The surface this binder covered was a stretch of beta strands, with aromatic and aliphatic side chains in the middle and more polar loops around the rim. It belonged to a Niabella protein, the extracellular endo-alpha-(1->5)-L-arabinanase C-terminal domain-containing protein. Every structure and outcome I describe was computed, not measured.

The target sequence was: MKTFTHFFMTAVLFTTLALAGSCRKDKESAAPPSPVLGTWKGSVTGKGDPIPIRFDILDNGTVIAQAQSAQFSGTWKLTANDFEAGFVVESIKATAKGTLSEGKNKITGTWLENNNGKITEQQLTLSKN

The starting design, an 85-residue minibinder, was: MSEEDRRDFLSFGPGNLIFQYVSQRRVLRRAAERGELKPEDIEIVREYFRAAGRYSEAVDRVLDRLRREPSPEVVDELYAAMLKQ

This is the structural model for those sequences.
Amino acid sequence: MKTFTHFFMTAVLFTTLALAGSCRKDKESAAPPSPVLGTWKGSVTGKGDPIPIRFDILDNGTVIAQAQSAQFSGTWKLTANDFEAGFVVESIKATAKGTLSEGKNKITGTWLENNNGKITEQQLTLSKN
Amino acid sequence: MSEEDRRDFLSFGPGNLIFQYVSQRRVLRRAAERGELKPEDIEIVREYFRAAGRYSEAVDRVLDRLRREPSPEVVDELYAAMLKQ
Repeated sequence: MKTFTHFFMTAVLFTTLALAGSCRKDKESAAPPSPVLGTWKGSVTGKGDPIPIRFDILDNGTVIAQAQSAQFSGTWKLTANDFEAGFVVESIKATAKGTLSEGKNKITGTWLENNNGKITEQQLTLSKN
Repeated sequence: MSEEDRRDFLSFGPGNLIFQYVSQRRVLRRAAERGELKPEDIEIVREYFRAAGRYSEAVDRVLDRLRREPSPEVVDELYAAMLKQ
């Protein structure tokens, strides 16, 4: 007598395919655009005259800072209304920290520089039109 | 240096190290590349470093060399000496 039991072994092998698709991109839904995206202009103020600055805040987490002939890039984040940006050039670490206004058009706070443990802090203001 | 370059160089206060490093270094490099960095400009830079509290014997020696042999490479050495303070 021939055995026809091979049919059931094939059915078991096909049931394992359901587990391979458990990884989905359900979390790729776009978050709303951050209110800080775009071009901001303002100043950094210490003992001398205010230094005009520009921040270009991009949706890839990059911020570009520009003052006169100086341009450098860093990273930013916004947690509720607390804005933070960080920049590193050589041994110099600069941190912009500020509060986003209710109108979403002003950031005020501090510009802190650290070079090998030497720290300076200045006033930061930014406006978006 | 042009009048505009001199104004740009002098516009940063002593507490603005990252802007001084990036902006002033670029202004001086550009002037050196164009043959526009003159002996009197080096003395303006020296006075700024003294006033900013970023003056040292190492900075002074690089400034003296920059005055004799203005080049972008010597400008880079100046700002490297500044950061080590």

The binder's second helix laid Leu17, Ile18, Phe19, Tyr21 and Val22 across a patch that included target Phe72, Val89, Ile92 and Trp111. Its first helix met the target loop holding Gln68 and Ser69, and its C-terminal end reached target Asn115 and Lys118. Each candidate was made from, and compared with, the best design so far, which I call the reference.

When Asp8→Glu and Phe19→Met were introduced, the predicted verdict for binding was improvement. In the first helix, Asp8 had only grazed target Gln68, whereas the longer glutamate hydrogen-bonded to target Ser69. The flexible Met19 kept the old ring's contacts with target Ala67, Phe72 and Trp111, and traded Ile53 for Ile51. Either change could have been responsible, and both were carried forward.

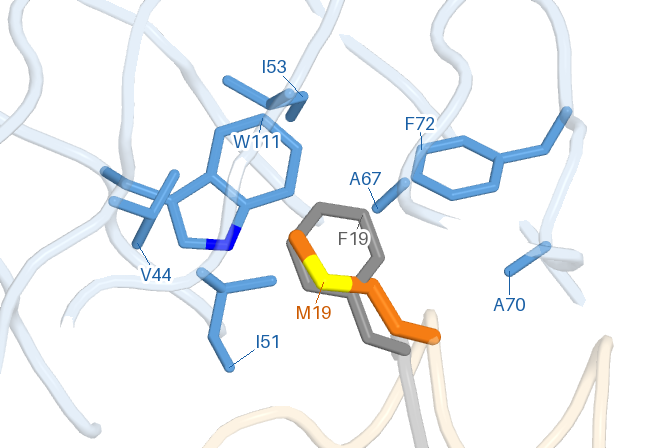
Phe19→Met is shown with the old side chain gray, the new one orange, and target residues, including Ile51, Phe72 and Trp111, blue. Throughout, dashed lines are the polar contacts of just the one model drawn; some don't hold up in repeat predictions, and the text doesn't count them.

The computed binding call for Gln85→Glu was a loss. This terminal residue only brushed target Lys118 in either form, so the added negative charge found no firm partner. Elsewhere, binder Tyr21 left target Ile92, and binder Ser23 left target Ser69 and Ala70, which may have been the cost.

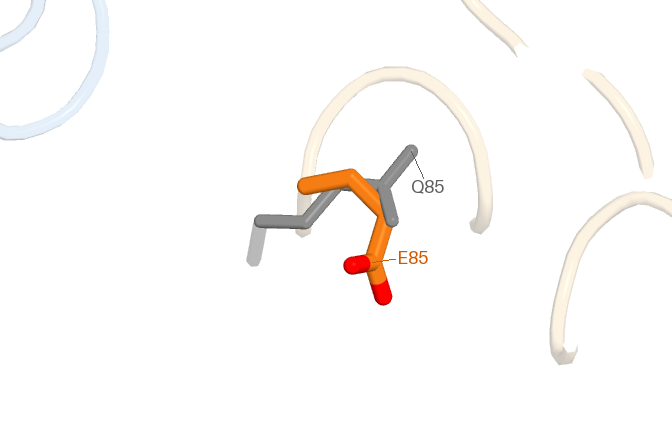
Gln85→Glu is shown with no target residue near enough to draw.

For the Ile18→Trp candidate, the modelled verdict was a greatly impaired binder. In the middle of the hydrophobic patch, tryptophan kept isoleucine's partners and added target Phe87, Val88 and Trp111. But binder Glu8 and Ser11 lost their hydrogen bonds to the target loop. I infer that accommodating the bulky ring disturbed the fit at the rim.

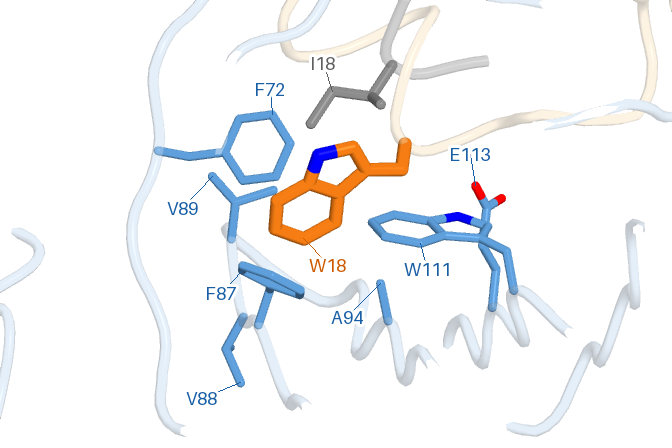
Ile18→Trp is shown among target Phe72, Phe87, Val89 and Trp111.

The way I read the prediction, Leu17→Phe was a loss for binding. At the start of the second helix, the ring retained target Ile92 and Asn115 and spread onto Glu113 and Lys118. Meanwhile binder Glu8 lost its hydrogen bond to target Ser69, and binder Phe12 and Tyr21 each lost some packing. The larger side chain may have shifted how the binder sat.

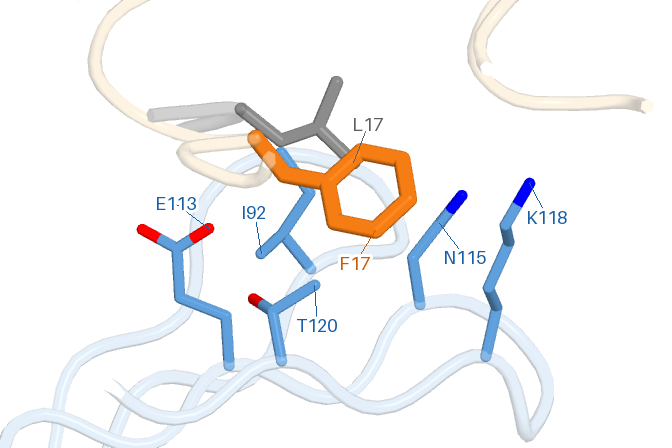
Leu17→Phe appears beside target Ile92, Glu113, Asn115 and Lys118.

With Val22→Arg and Arg26→Pro introduced, binding was expected to suffer. Arg22 exchanged valine's contact with target Ala70 for Phe72 and a hydrogen bond to the Gln71 backbone. Pro26 gave up arginine's hydrogen bond to the backbone of target Ser69. Proline can also strain a helix, though I could not separate the two changes.

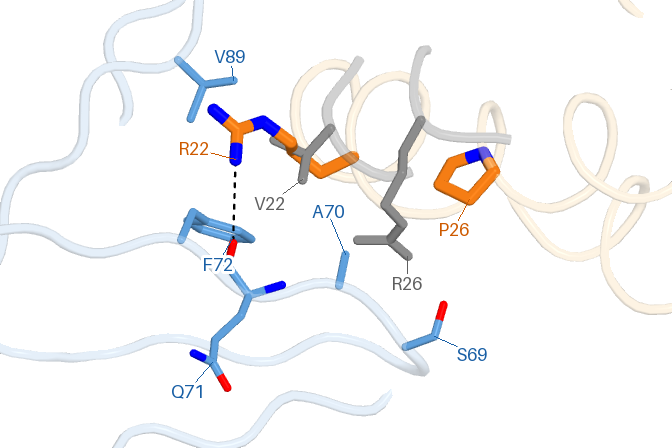
Val22→Arg and Arg26→Pro appear with target Ser69, Ala70, Gln71, Phe72 and Val89.

The binding call for Val27→Ile was a large predicted gain. Neither side chain at this second-helix position made lasting contact with the target, so direct contacts did not explain it. Binder Glu8, however, now rested against target Gln68 and also hydrogen-bonded to the Ser69 backbone. Perhaps the extra carbon adjusted the packing of the binder's own helices. This became the reference.

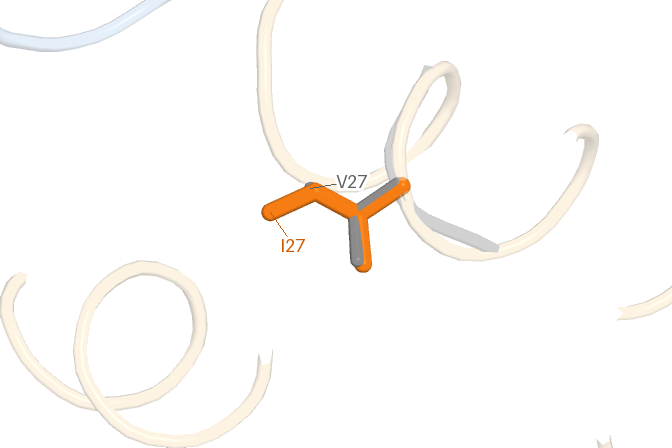
Val27→Ile is shown with the old binder laid onto the new pose and no target residue close enough to draw.

Next came Glu8→Phe, and the computed verdict was a much weaker binder. The ring still lay against target Gln68 and Ser69 but could not make glutamate's hydrogen bonds, and binder Ser11 lost its own bond to target Gln68. That suggested this loop needed a polar partner, and that covering it was not enough.

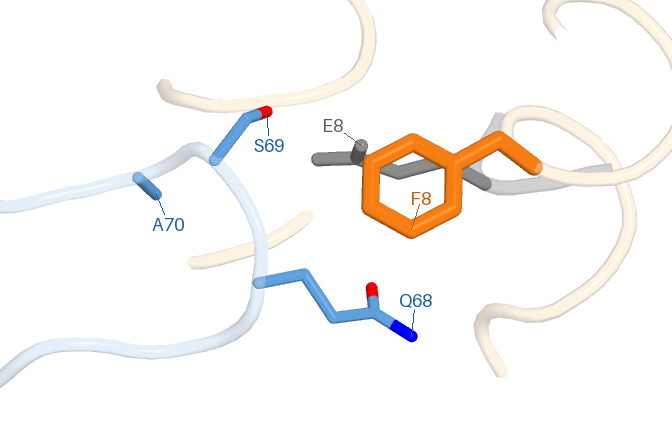
Glu8→Phe is drawn against target Gln68, Ser69 and Ala70.

As I saw it, Val22→Ala was a loss for predicted binding. Valine had spanned target Ala70 and Val89, while alanine reached only Ala70. With no other contacts changing, the missing hydrophobic packing was the simplest explanation.

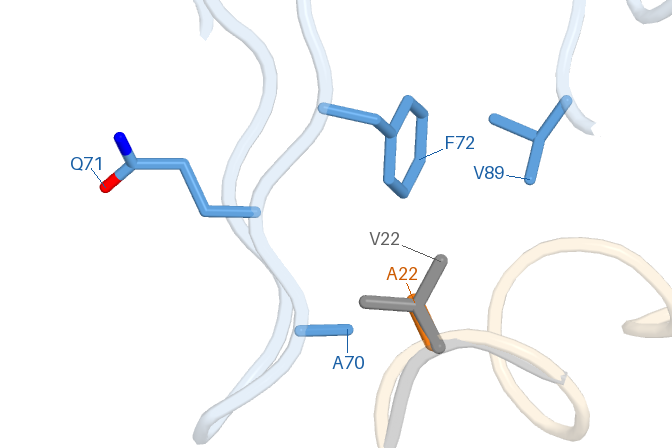
Val22→Ala is drawn with target Ala70, Gln71, Phe72 and Val89.

When Arg26→Gln, Glu33→Gln and Arg34→Leu went in together, the prediction was impairment. None of these second-helix positions had held the target in the reference, and afterwards only Gln26 skimmed target Ser69. Binder Glu8 lost its packing against that serine, but the contacts explained little else.

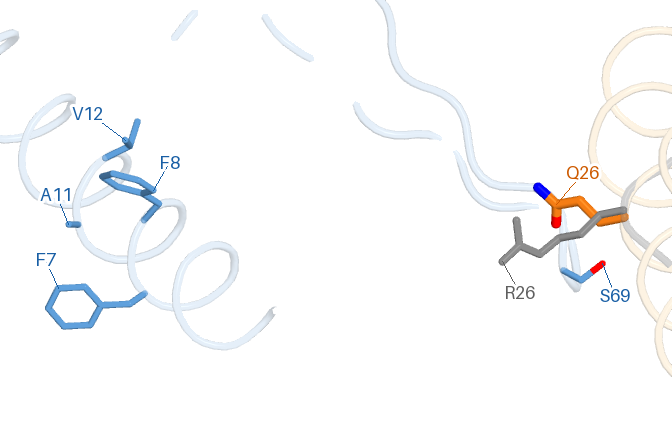
Arg26→Gln is shown near target Phe7, Phe8, Ala11, Val12 and Ser69.

The modelled binding call for Phe12→Leu was a large loss. In the loop after the first helix, both side chains touched target Ile51. Binder Glu8 lost packing against target Ser69, but other contacts were gained, so the interface did not account for so big a drop. The ring may have helped shape the binder's own loop.

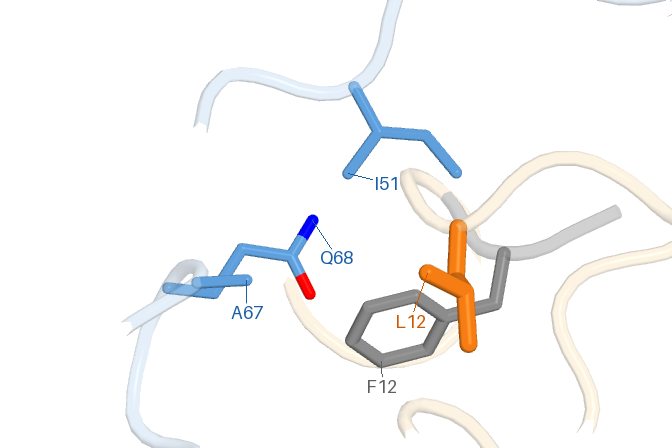
Phe12→Leu appears beside target Ile51, Ala67 and Gln68.

For the candidate with Ser11→Leu, Leu83→Met and Gln85→Met, the predicted verdict was severe impairment. Leu11 lay against target Ile51 and Gln68 but gave up serine's hydrogen bond to the latter. In the fifth helix, Met83 kept target Ile92 and Asn115 but lost Glu90, and Met85 lost the backbone hydrogen bond to target Lys118. Any of these could have contributed.

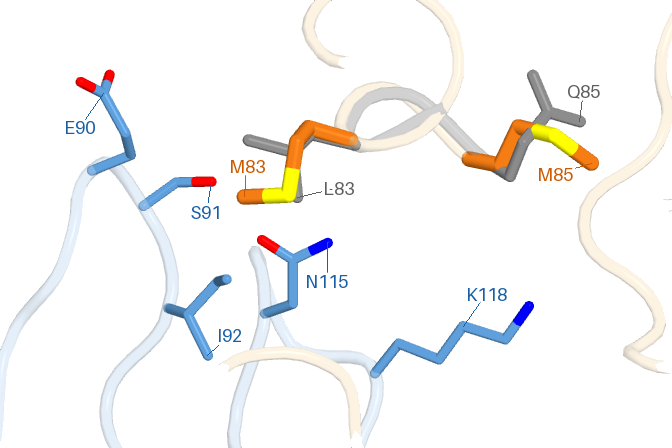
Leu83→Met and Gln85→Met appear with target Glu90, Ile92, Asn115 and Lys118.

To my eye, Met19→Phe with Arg26→Gln was a large loss for computed binding. The restored ring added target Ile51 and Ile53 to methionine's partners, but binder Ile18 left target Ala94. Gln26 again merely grazed target Ser69. It had earlier been part of a milder loss, so I suspected the rigid ring, without a clean test.

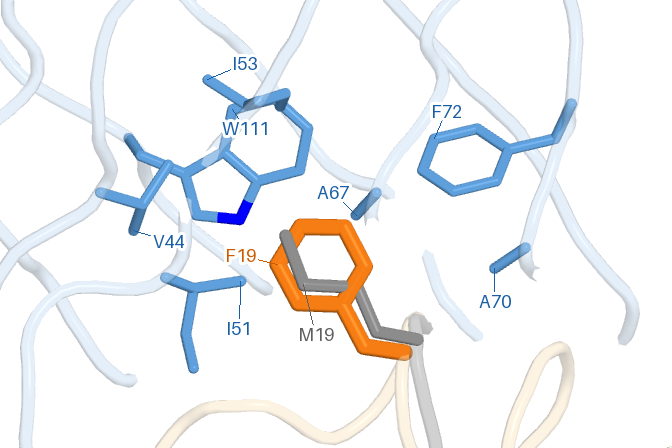
Met19→Phe is drawn among target Ile51, Ile53, Ala67, Phe72 and Trp111.

Once Glu8→Asp and Glu36→Arg were introduced, the expected result was weaker binding. Aspartate kept the charge but lost the hydrogen bonds to target Ser69, while binder position 36, in a loop, stayed off the target in both forms. The shorter reach at position 8 seemed the likelier cause.

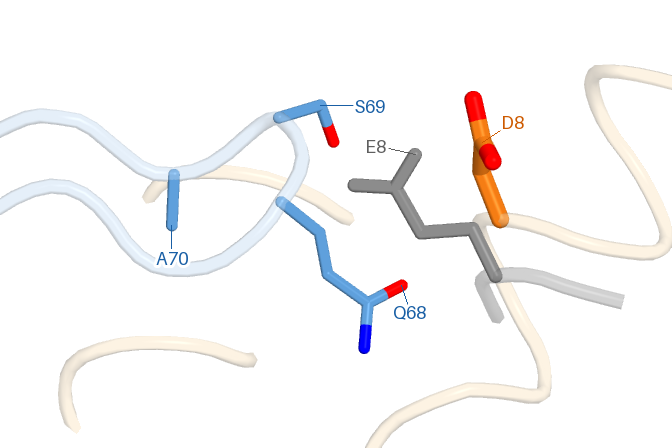
Glu8→Asp is shown against target Gln68, Ser69 and Ala70.

The call for Arg26→Ile was a large loss in predicted binding. Arginine had no persistent target contact in this reference, and isoleucine scarcely met target Ser69, so the contacts left this unexplained. An effect on the binder's own helix was one possibility.

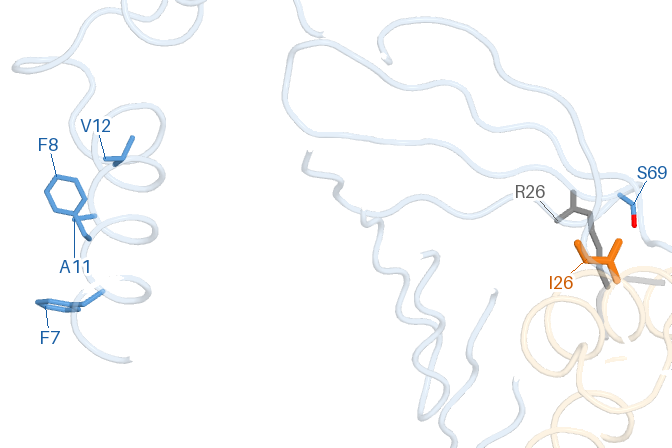
Arg26→Ile is drawn near target Phe7, Phe8, Ala11, Val12 and Ser69.

Then came Ile18→Leu, Pro72→Ile and Tyr79→Leu, and the modelled verdict was an improved binder. Leu18, branching farther from the backbone, reached target Phe87 and gave up packing against Ala94 and Glu113, while keeping its backbone hydrogen bond to Glu113. Binder Met19 gained target Val44, though binder Ser23 lost its contacts. The other two changes, in the fifth helix, stayed off the target but could have mattered through the fold. All three entered the reference.

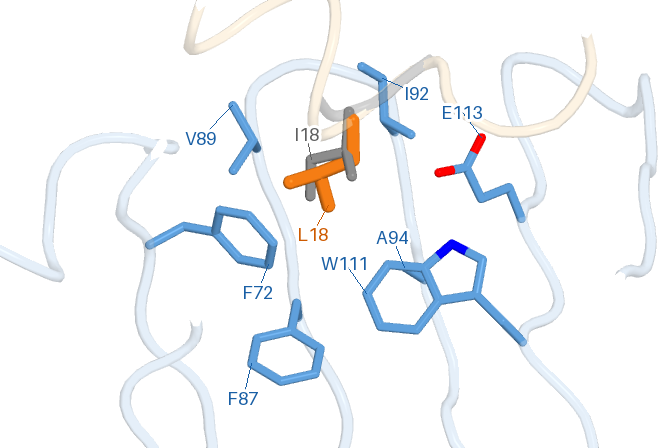
Ile18→Leu appears among target Phe72, Phe87, Val89 and Ile92.

The way I read the model, Glu8→Gln, Leu17→Phe and Arg26→Glu were a heavy loss for binding. The binder took a different pose. Gln8 left the target's Ser69 loop and only brushed Asp49, while Glu26 took up a hydrogen bond to target Ser69. Phe17 moved onto target Glu113, Thr120 and Gln122 and lost its backbone hydrogen bond. I could not assign the rearrangement to any one change.

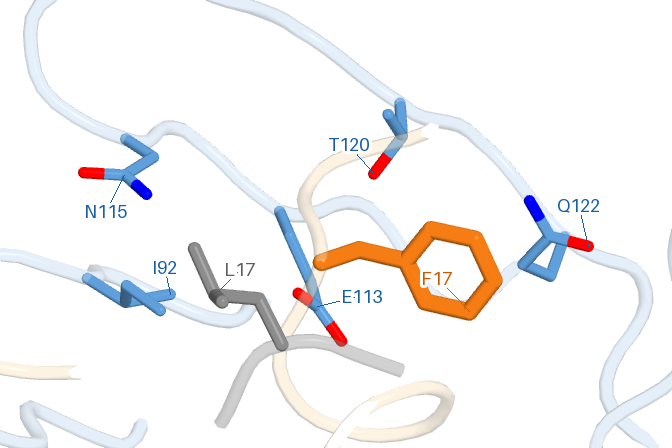
Leu17→Phe is shown with target Ile92, Glu113, Asn115, Thr120 and Gln122.

With Arg26→His and Leu83→Phe introduced, the predicted verdict was severe impairment. Histidine, like arginine, hardly reached target Ser69. Phe83 kept target Ile92 but lost Glu90 and the backbone hydrogen bonds to Asn115 and Asn116. The ring may have unseated the end of the fifth helix, although replacing Arg26 had already been costly on its own.

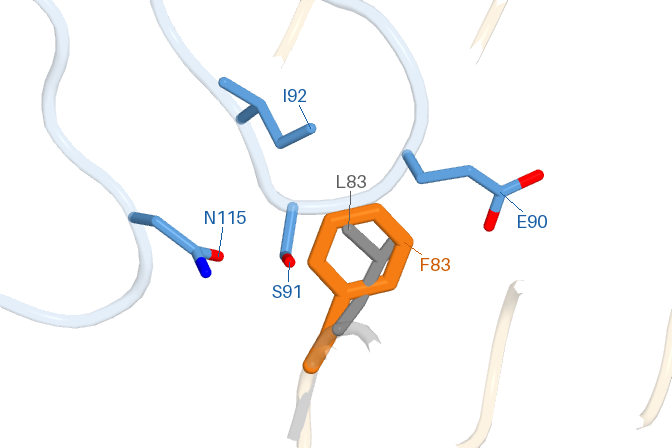
Leu83→Phe is drawn beside target Glu90, Ser91, Ile92 and Asn115.

The computed binding call for Ser11→Lys, Leu18→Lys and Gln85→Ile was a large loss. The binder could not be placed reliably, so I had no new contacts to interpret. Previously, Ser11 and Gln85 had hydrogen-bonded to target Gln68 and Lys118, and Leu18 had sat in the hydrophobic patch. Burying a lysine's charge there was a plausible problem, but it was not tested alone.

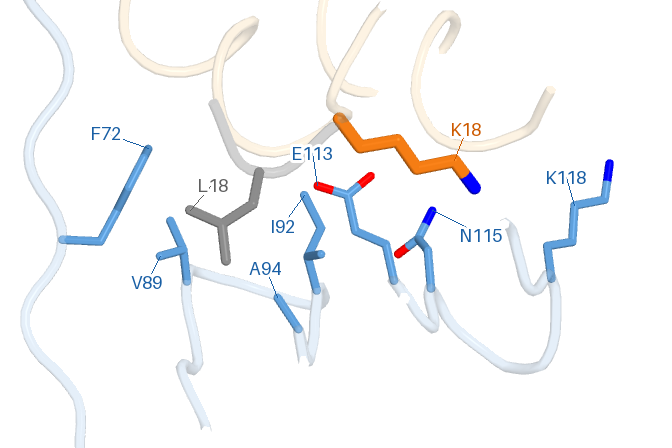
Leu18→Lys is shown with target Phe72, Val89, Ile92 and Glu113.

For the candidate with Glu8→Asp, Val22→Ile and Arg26→Lys, the predicted verdict was an impaired binder. Ile22 added target Phe72 to valine's contacts, and Lys26 skimmed target Ser69 as arginine had. Asp8 again lost the hydrogen bonds to that serine, which probably mattered, however conservative each change looked.

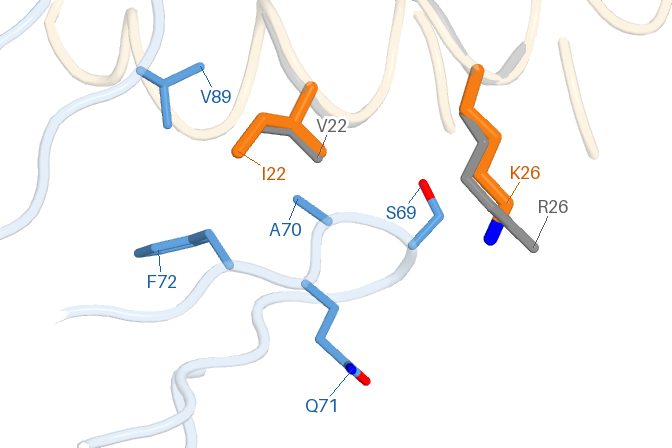
Val22→Ile and Arg26→Lys appear with target Ser69, Ala70, Phe72 and Val89.

The best design overall carried Asp8→Glu, Ile18→Leu, Phe19→Met, Val27→Ile, Pro72→Ile and Tyr79→Leu. It was predicted to bind far better than the start, with a confidently modelled interface.

Its sequence was: MSEEDRREFLSFGPGNLLMQYVSQRRILRRAAERGELKPEDIEIVREYFRAAGRYSEAVDRVLDRLRREPSIEVVDELLAAMLKQ

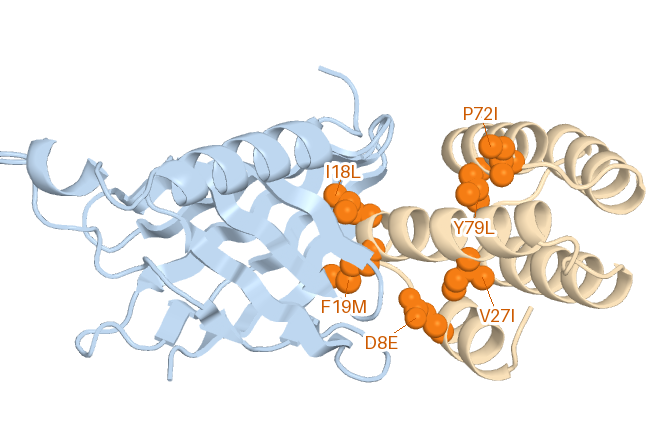
The whole final complex is shown with the target pale blue, the binder pale orange, and side chains that differ from the start as orange spheres.

So what did this target want? At the centre, the predictions favored medium-sized nonpolar side chains: binder Leu17 against target Ile92, Leu18 against target Phe72 and Phe87, Met19 against target Val44 and Trp111, and Val22 between target Ala70 and Val89. Leu18 and Met19 each arrived alongside other changes, so their individual worth remained uncertain. Binder Tyr21 covered target Val89, Glu90 and Ile92 and was never varied.

At the rim, the predictions favored well-placed hydrogen bonds: a glutamate at binder position 8, long enough to reach target Ser69, and binder Ser11 facing target Gln68. The backbone of binder residues 17 and 18 held target Glu113, and that of binder Leu83 and Gln85 held target Asn115, Asn116 and Lys118. Binder Phe12, Arg26 and Ile27 were also favored, for reasons their direct contacts did not reveal.

The predictions went against aromatic rings at binder positions 8, 17 and 18, alanine at 22 and glutamate at 85. Less certainly, since these came in combinations, they went against aspartate at 8, lysine at 18, phenylalanine at 19, and replacements for Ser11 or Leu83. Extra contact in the centre often came with weaker predicted binding, particularly when hydrogen bonds at the rim were lost along the way.